# Substitutions at the interface of a nanobody designed against FliW

The starting design was a 119-residue nanobody directed at the flagellar assembly factor FliW from Eubacteriales. Every structure and binding outcome described here is a computed prediction, with no affinity measurement behind it.

Target sequence: MVQVTTTRFGVLEAKEEDLIHFPLGMLAFEDLKEYLLLPVADNPVFYWLQAVQEPAVAFLLVDPFMVFPGYEVELNLLHNETLQADGPKQVVIYAVVTIPPSGVKDMTANLLGPVAVNLGAKKGLQLVLEGTRYTTRHSLFQPEKPQPAQAASRKEAGGCW

Starting design: QVQLVESGGGLVQAGGSLRLSCGASGTIPNPLETGWYRQASGKQRELVASIIISVDKNYADSVKGRFTISRDNAKNTVYLQMNSLKPEDTAVYYCKAATLRGRRYIEYWGQGTQVTVSS

Backbone model:
Amino acid sequence: MVQVTTTRFGVLEAKEEDLIHFPLGMLAFEDLKEYLLLPVADNPVFYWLQAVQEPAVAFLLVDPFMVFPGYEVELNLLHNETLQADGPKQVVIYAVVTIPPSGVKDMTANLLGPVAVNLGAKKGLQLVLEGTRYTTRHSLFQPEKPQPAQAASRKEAGGCW
Amino acid sequence: QVQLVESGGGLVQAGGSLRLSCGASGTIPNPLETGWYRQASGKQRELVASIIISVDKNYADSVKGRFTISRDNAKNTVYLQMNSLKPEDTAVYYCKAATLRGRRYIEYWGQGTQVTVSS
Repeated sequence: MVQVTTTRFGVLEAKEEDLIHFPLGMLAFEDLKEYLLLPVADNPVFYWLQAVQEPAVAFLLVDPFMVFPGYEVELNLLHNETLQADGPKQVVIYAVVTIPPSGVKDMTANLLGPVAVNLGAKKGLQLVLEGTRYTTRHSLFQPEKPQPAQAASRKEAGGCW
Repeated sequence: QVQLVESGGGLVQAGGSLRLSCGASGTIPNPLETGWYRQASGKQRELVASIIISVDKNYADSVKGRFTISRDNAKNTVYLQMNSLKPEDTAVYYCKAATLRGRRYIEYWGQGTQVTVSS
């Protein structure tokens, strides 16, 4: 058993076999190579990827196929070697989510740099999907539809209602 | 249809404490945010405290160290413990829950509970 200190979750107890090794780390965090993947208890679309070595470093992940139905990821031979994967069925894809200061309504997903995990081999890799039109900031939510043509109404209608 | 109902408001002297409760009439699927907002007379509604993605707690600067948000999942209830109350905390306090449904951001709001802090 390994104790993992986190700022968000307190002290976690984990088995060594539950740790996921990222040989290249995450972008901008290349020196952090060991992670725990934590499901969000009441929202199965989201996960936290918690760095073992740094309590304050965790990435919010979303299941991109549940949110972006047309999303496609192809793994090349080097990806599969790094992940110790024989094919795509062994690999789960996540997208990193950013929540901006404006709040949850404006959260975005990085579909250009998804996180691939072979849960059986406990290997992870952040990809870069070069040659696609994906970006690092895809809105999770569709824009709110405009209201009917009465959008110019004011609050005071002279005794109505 | 989910309804949120606040309770625990009232009149309290400055320096006092209140505990607000927010119950939901049903299960909110895929919760993104649960929190408390307030609206003082003549002002815009503002965030007081929230829990985001079940774990990240956020507080307005004006209430940090005095207010604590918590959630009891078994009772489907969110609490706001308000300590060291000041007259400027006087407002209607609203409970909010936000959820993901497909790619839609859906909000639920309570009717509000009045908190009045006398000097």

Residues are numbered sequentially along each chain, not by an antibody scheme. The nanobody lay across a hydrophobic patch of FliW that included Phe46, Trp48, Leu60, Val104 and Phe141. Its CDR1 also met the target's Asp42–Asn43 loop, CDR2 reached Arg8 and Phe9, and CDR3 extended toward Val67 and Gln142. Each variant was made from, and compared with, the best design so far, called the working design.

## D56L

Asp56 in CDR2 formed a salt bridge with target Arg8 and rested against Trp48. The D56L variant was predicted to bind about as strongly as the working design and was not kept. Leucine touched both target residues, so nonpolar contact may have compensated for the lost charge pair.

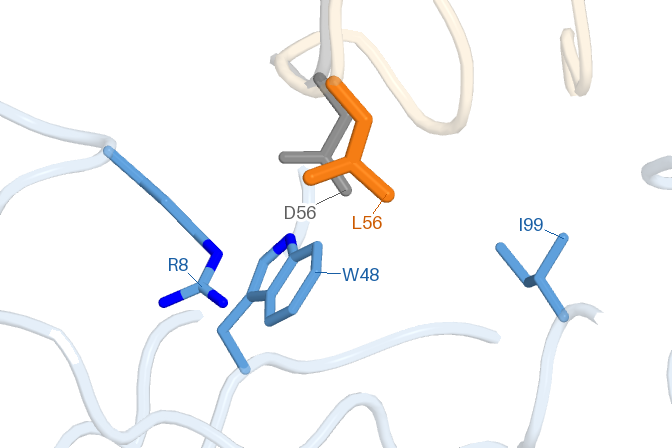
D56L near Arg8 and Trp48, with the old side chain gray, the new one orange and target residues blue. Each close-up shows one of several predicted models, with close polar atoms joined by dashes; the description keeps to bonds found in a majority of the models.

## P31I, I53F and S54G

Pro31 in CDR1 touched target Asp42 and Asn43. In CDR2, Ile53 contacted target Val40, Phe46, Trp48 and Leu60, and Ser54 hydrogen-bonded to Asp42. Together, the substitutions were a neutral change for predicted binding and were not adopted. The binder shifted: Phe53 exchanged Trp48 for Ile99 and Met107, Ile31 retained only a backbone hydrogen bond to Asn43, and Gly54 had no steady partner. Gains and losses may have cancelled.

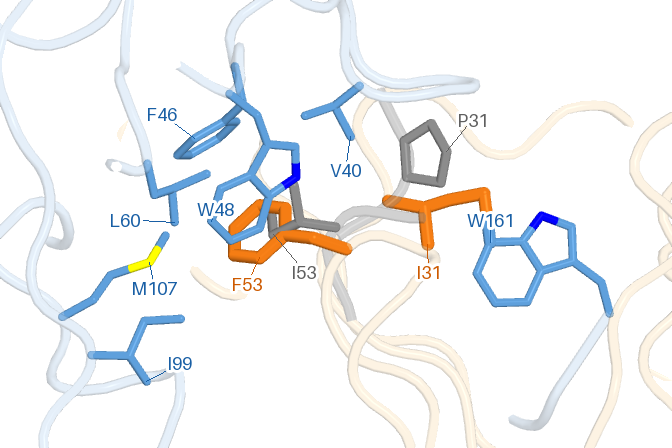
I53F and P31I with target Val40, Phe46, Trp48, Leu60, Ile99 and Met107.

## I52W, L100M and R103S

Ile52 in CDR2 touched target Val104. In CDR3, Leu100 lay against target Phe46 and Phe141, while Arg103 contacted Val67, Phe68 and Gln142 and hydrogen-bonded to the backbone of Ser139, Leu140 and Gln142. These substitutions made the predicted interaction stronger, and the variant became the working design.

Trp52 spread across target Ile99, Gly103 and Val104, and Met100 kept leucine's partners. Ser103 only grazed the target, and framework Arg71 lost its salt bridge to target Asp42. The broad indole ring plausibly helped, although its effect was not isolated.

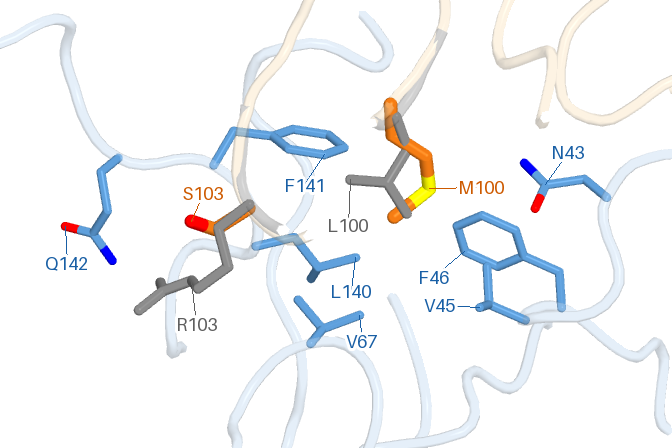
R103S and L100M with target Phe46, Val67, Leu140, Phe141 and Gln142.

## L32W

Leu32 in CDR1 sat among target Phe46, Val104 and Phe141. L32W was predicted to leave the nanobody a much poorer binder and was discarded. Tryptophan reached Leu60 and Met107 but lost Phe141, the binder moved, and its Asn30 let go of target Asn43. The ring was probably too bulky for this site.

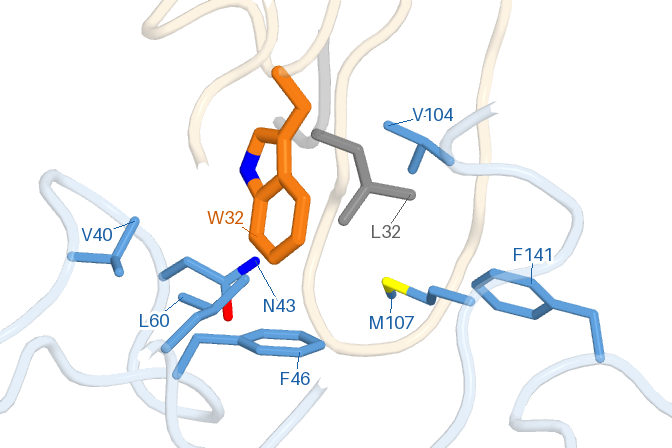
L32W among target Phe46, Leu60, Val104, Met107 and Phe141.

## W52I, S54G and M100L

Binder Trp52 covered target Ile99, Gly103 and Val104, Ser54 hydrogen-bonded to Asp42, and Met100 touched Phe46 and Phe141. The triple variant showed poorer predicted binding and was set aside. In a shifted pose, Ile52 retained only Val104, Leu100 only Phe141, and Gly54 no steady contact. Reduced hydrophobic coverage was a likely cause.

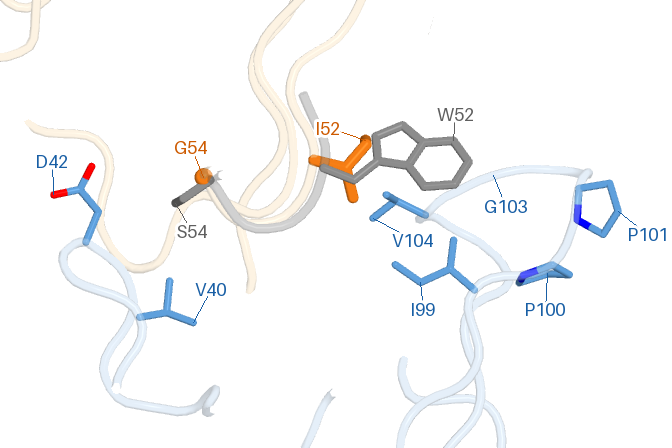
W52I and S54G with target Asp42, Ile99, Gly103 and Val104.

## I53M

Binder Ile53 lay against target Val40, Phe46, Trp48 and Leu60. The I53M variant was predicted to bind more strongly and became the working design. Methionine gave up Val40 and reached Ile99 while keeping the other partners. Its flexible, unbranched side chain may have fitted the patch more closely.

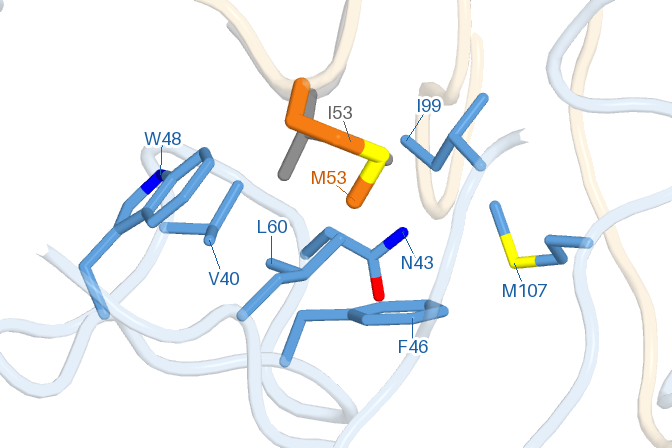
I53M with target Val40, Phe46, Trp48, Leu60 and Ile99.

## R104Y

Arg104 in CDR3 merely brushed target Phe141. R104Y was a setback for predicted binding and was not kept. Tyrosine made only glancing contact with Phe141 and Gln142, which did not explain the decline.

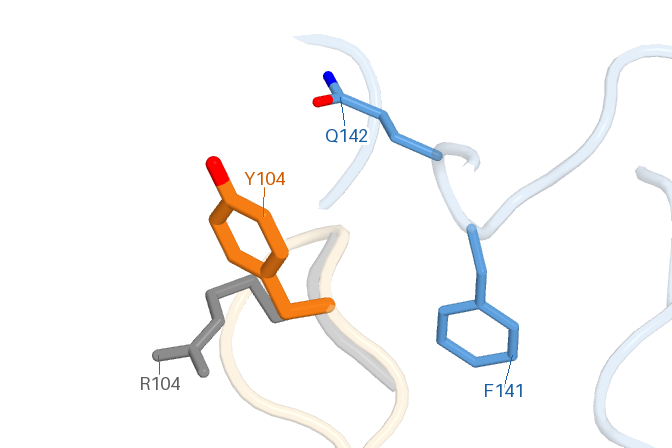
R104Y beside target Phe141 and Gln142.

## M53W, V55L and Y105W

In CDR2, Met53 occupied the hydrophobic patch and Val55 touched target Arg8, Phe9 and Trp48. Tyr105 in CDR3 rested on target Lys105 and Phe141. Enlarging all three made the predicted interaction much weaker, and the variant was dropped.

Both tryptophans gained target Val104, but Trp53 lost Trp48, Leu55 had no stable contact, and CDR1 loosened as the binder shifted. Crowding seemed likely, though no single substitution could be blamed.

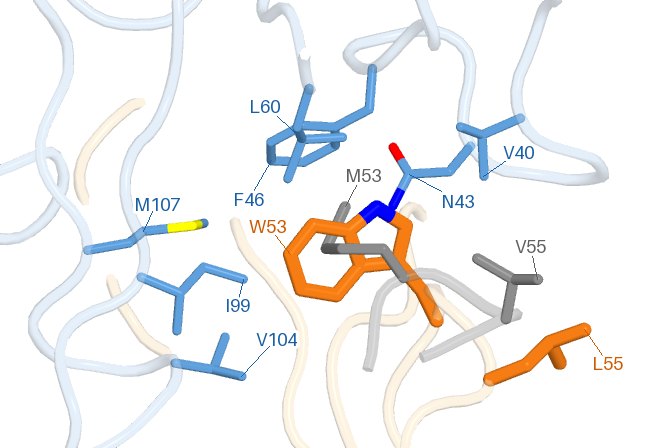
M53W and V55L with target Val40, Phe46, Leu60, Ile99, Val104 and Met107.

## S54G

Binder Ser54 now only skimmed target Val40 and Ala41. S54G was predicted to leave binding essentially unchanged, and serine stayed. Glycine made no steady contact and the pose shifted, suggesting that this side chain had contributed little.

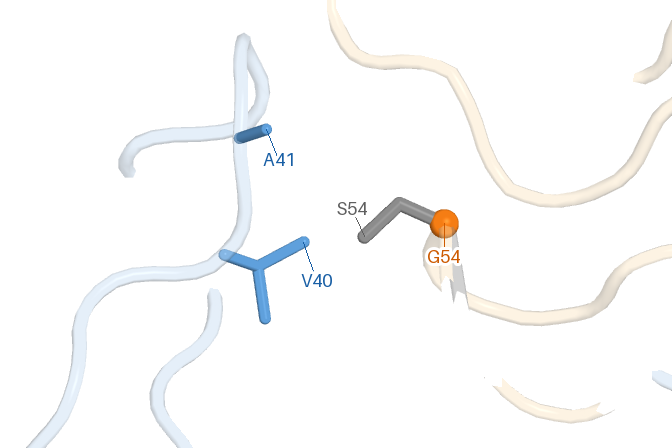
S54G near target Val40 and Ala41.

## P31I

Binder Pro31 touched target Asp42 and hydrogen-bonded through its backbone to Asn43. The P31I variant showed better predicted binding and became the working design. Binder Ile31 and Asn30 both gained backbone-to-backbone hydrogen bonds with Asp42, and the Arg71 salt bridge to that aspartate returned. Replacing proline frees a backbone NH and relaxes the chain, which may have let CDR1 pair with the target loop. The shifted pose of the earlier variant containing P31I had lacked the Ile31–Asp42 bond.

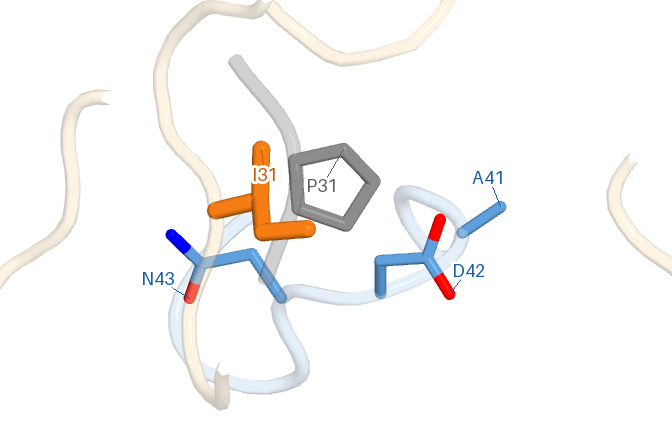
P31I alongside target Ala41, Asp42 and Asn43.

## L32F

Binder Leu32 still contacted target Phe46, Val104 and Phe141. The L32F variant was predicted to bind far less strongly and was discarded. Phenylalanine traded Phe46 for Met107, and neighboring Ile31 lost its hold on target Asp42. As with tryptophan, an aromatic ring here apparently pushed CDR1 out of place.

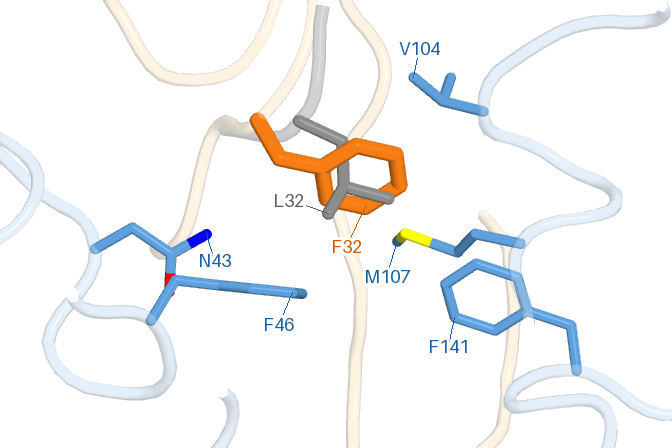
L32F with target Phe46, Val104, Met107 and Phe141.

## S54G in the Ile31 background

Binder Ser54 now rested on target Ala41 and hydrogen-bonded to its backbone. S54G was again neutral for predicted binding and was not adopted. Glycine lost these contacts, so the hydrogen bond seemed dispensable. This also pointed to positions 52 and 100 as the source of the decline when S54G accompanied W52I and M100L.

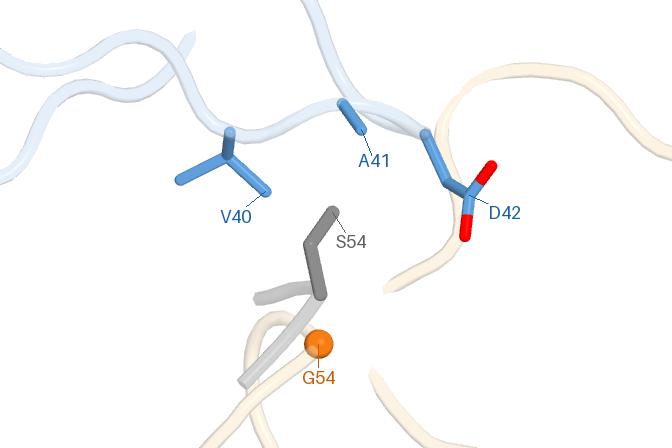
S54G with target Val40, Ala41 and Asp42.

## G102S, R104Y and Y105W

In CDR3, Gly102 grazed target Met66, Val67 and Phe141, Arg104 brushed Phe141, and Tyr105 lay on Lys105 and Phe141. These substitutions made the predicted interaction far weaker and were not kept.

Tyr104 hydrogen-bonded to target Gln147 and Trp105 added Val104, but Ser102 had no steady contact. The binder shifted, separating its Ile31 from target Asp42 and its Asp56 from Trp48. Local gains in CDR3 apparently came at the other loops' expense.

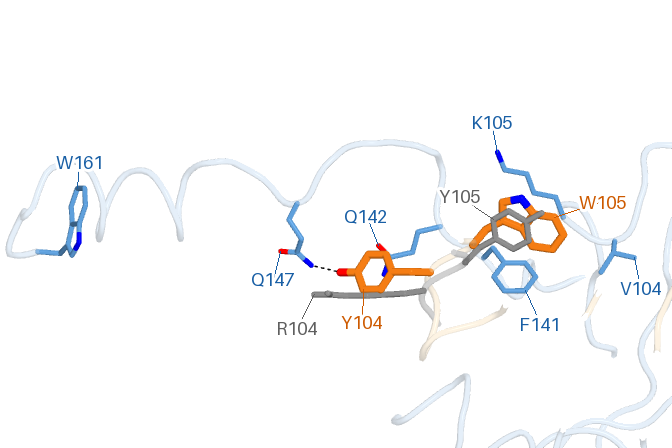
Y105W and R104Y with target Val104, Lys105, Phe141, Gln142 and Gln147.

## S103G

Binder Ser103 lightly touched target Val67, Leu140, Phe141 and Gln142. S103G was predicted to give a poorer binder, and serine was retained. Glycine grazed only Leu140 and Phe141. So small a loss of contact explained little, but a second consecutive glycine may have made CDR3 too flexible.

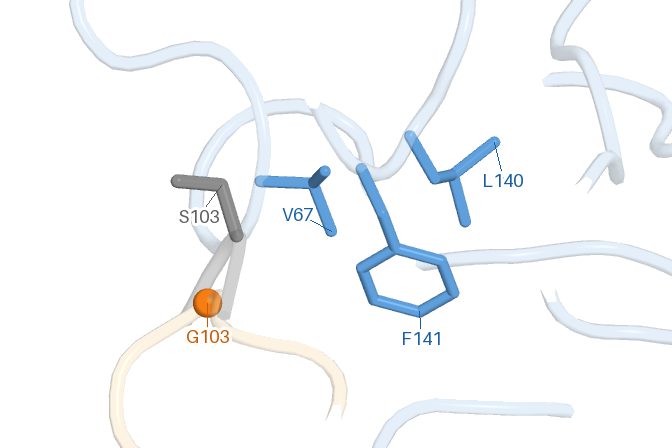
S103G near target Val67, Leu140 and Phe141.

## S103R

The same lightly engaged serine was returned to arginine. The S103R variant showed essentially unchanged predicted binding and was not adopted. Arginine recovered its original contacts and hydrogen bonds, whose benefit may have been offset by the cost of ordering and desolvating a long, charged side chain. The earlier gain with R103S therefore probably came from I52W, L100M or both.

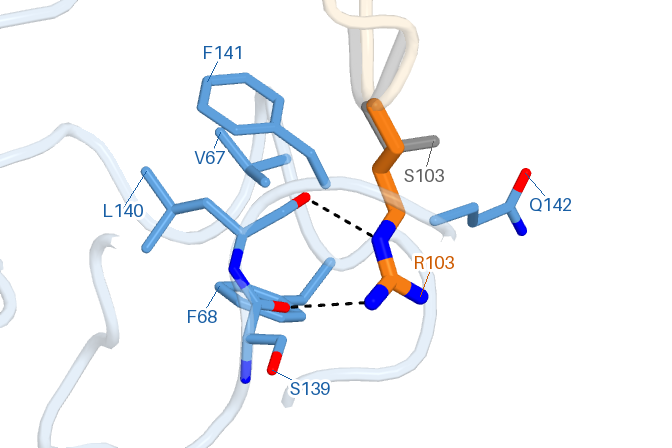
S103R with target Val67, Phe68, Ser139, Leu140, Phe141 and Gln142.

## The final design and what FliW favors

The best design carried P31I, I52W, I53M, L100M and R103S. It was predicted to bind far better than the starting design, with a confidently modelled interface.

Final design: QVQLVESGGGLVQAGGSLRLSCGASGTIPNILETGWYRQASGKQRELVASIWMSVDKNYADSVKGRFTISRDNAKNTVYLQMNSLKPEDTAVYYCKAATMRGSRYIEYWGQGTQVTVSS

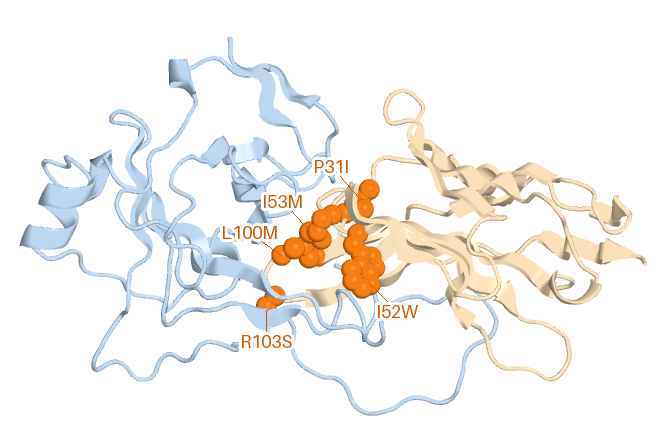
The final complex, with the target pale blue, the binder pale orange and side chains that differ from the start as orange spheres.

The predictions favor hydrophobic side chains matched in size to their sites. These are leucine at binder position 32, among target Phe46, Val104 and Phe141, and flexible methionine at 53, against Phe46, Trp48 and Leu60. Tryptophan at 52, over target Ile99, Gly103 and Val104, and methionine at 100, against Phe46 and Phe141, are favored as a pair. Isoleucine at 31 suits backbone pairing with the target's Asp42 loop, supported by binder Asn30 and Arg71.

The polar edges appear more tolerant: binder position 54 accepts serine or glycine, 56 aspartate or leucine, and 103 serine or arginine. The predictions disfavor aromatic rings at 32, glycine at 103, tyrosine at 104, and enlarging 53, 55 and 105 together. Added bulk is especially suspect when it pulls CDR1 away from target Asp42 and Asn43.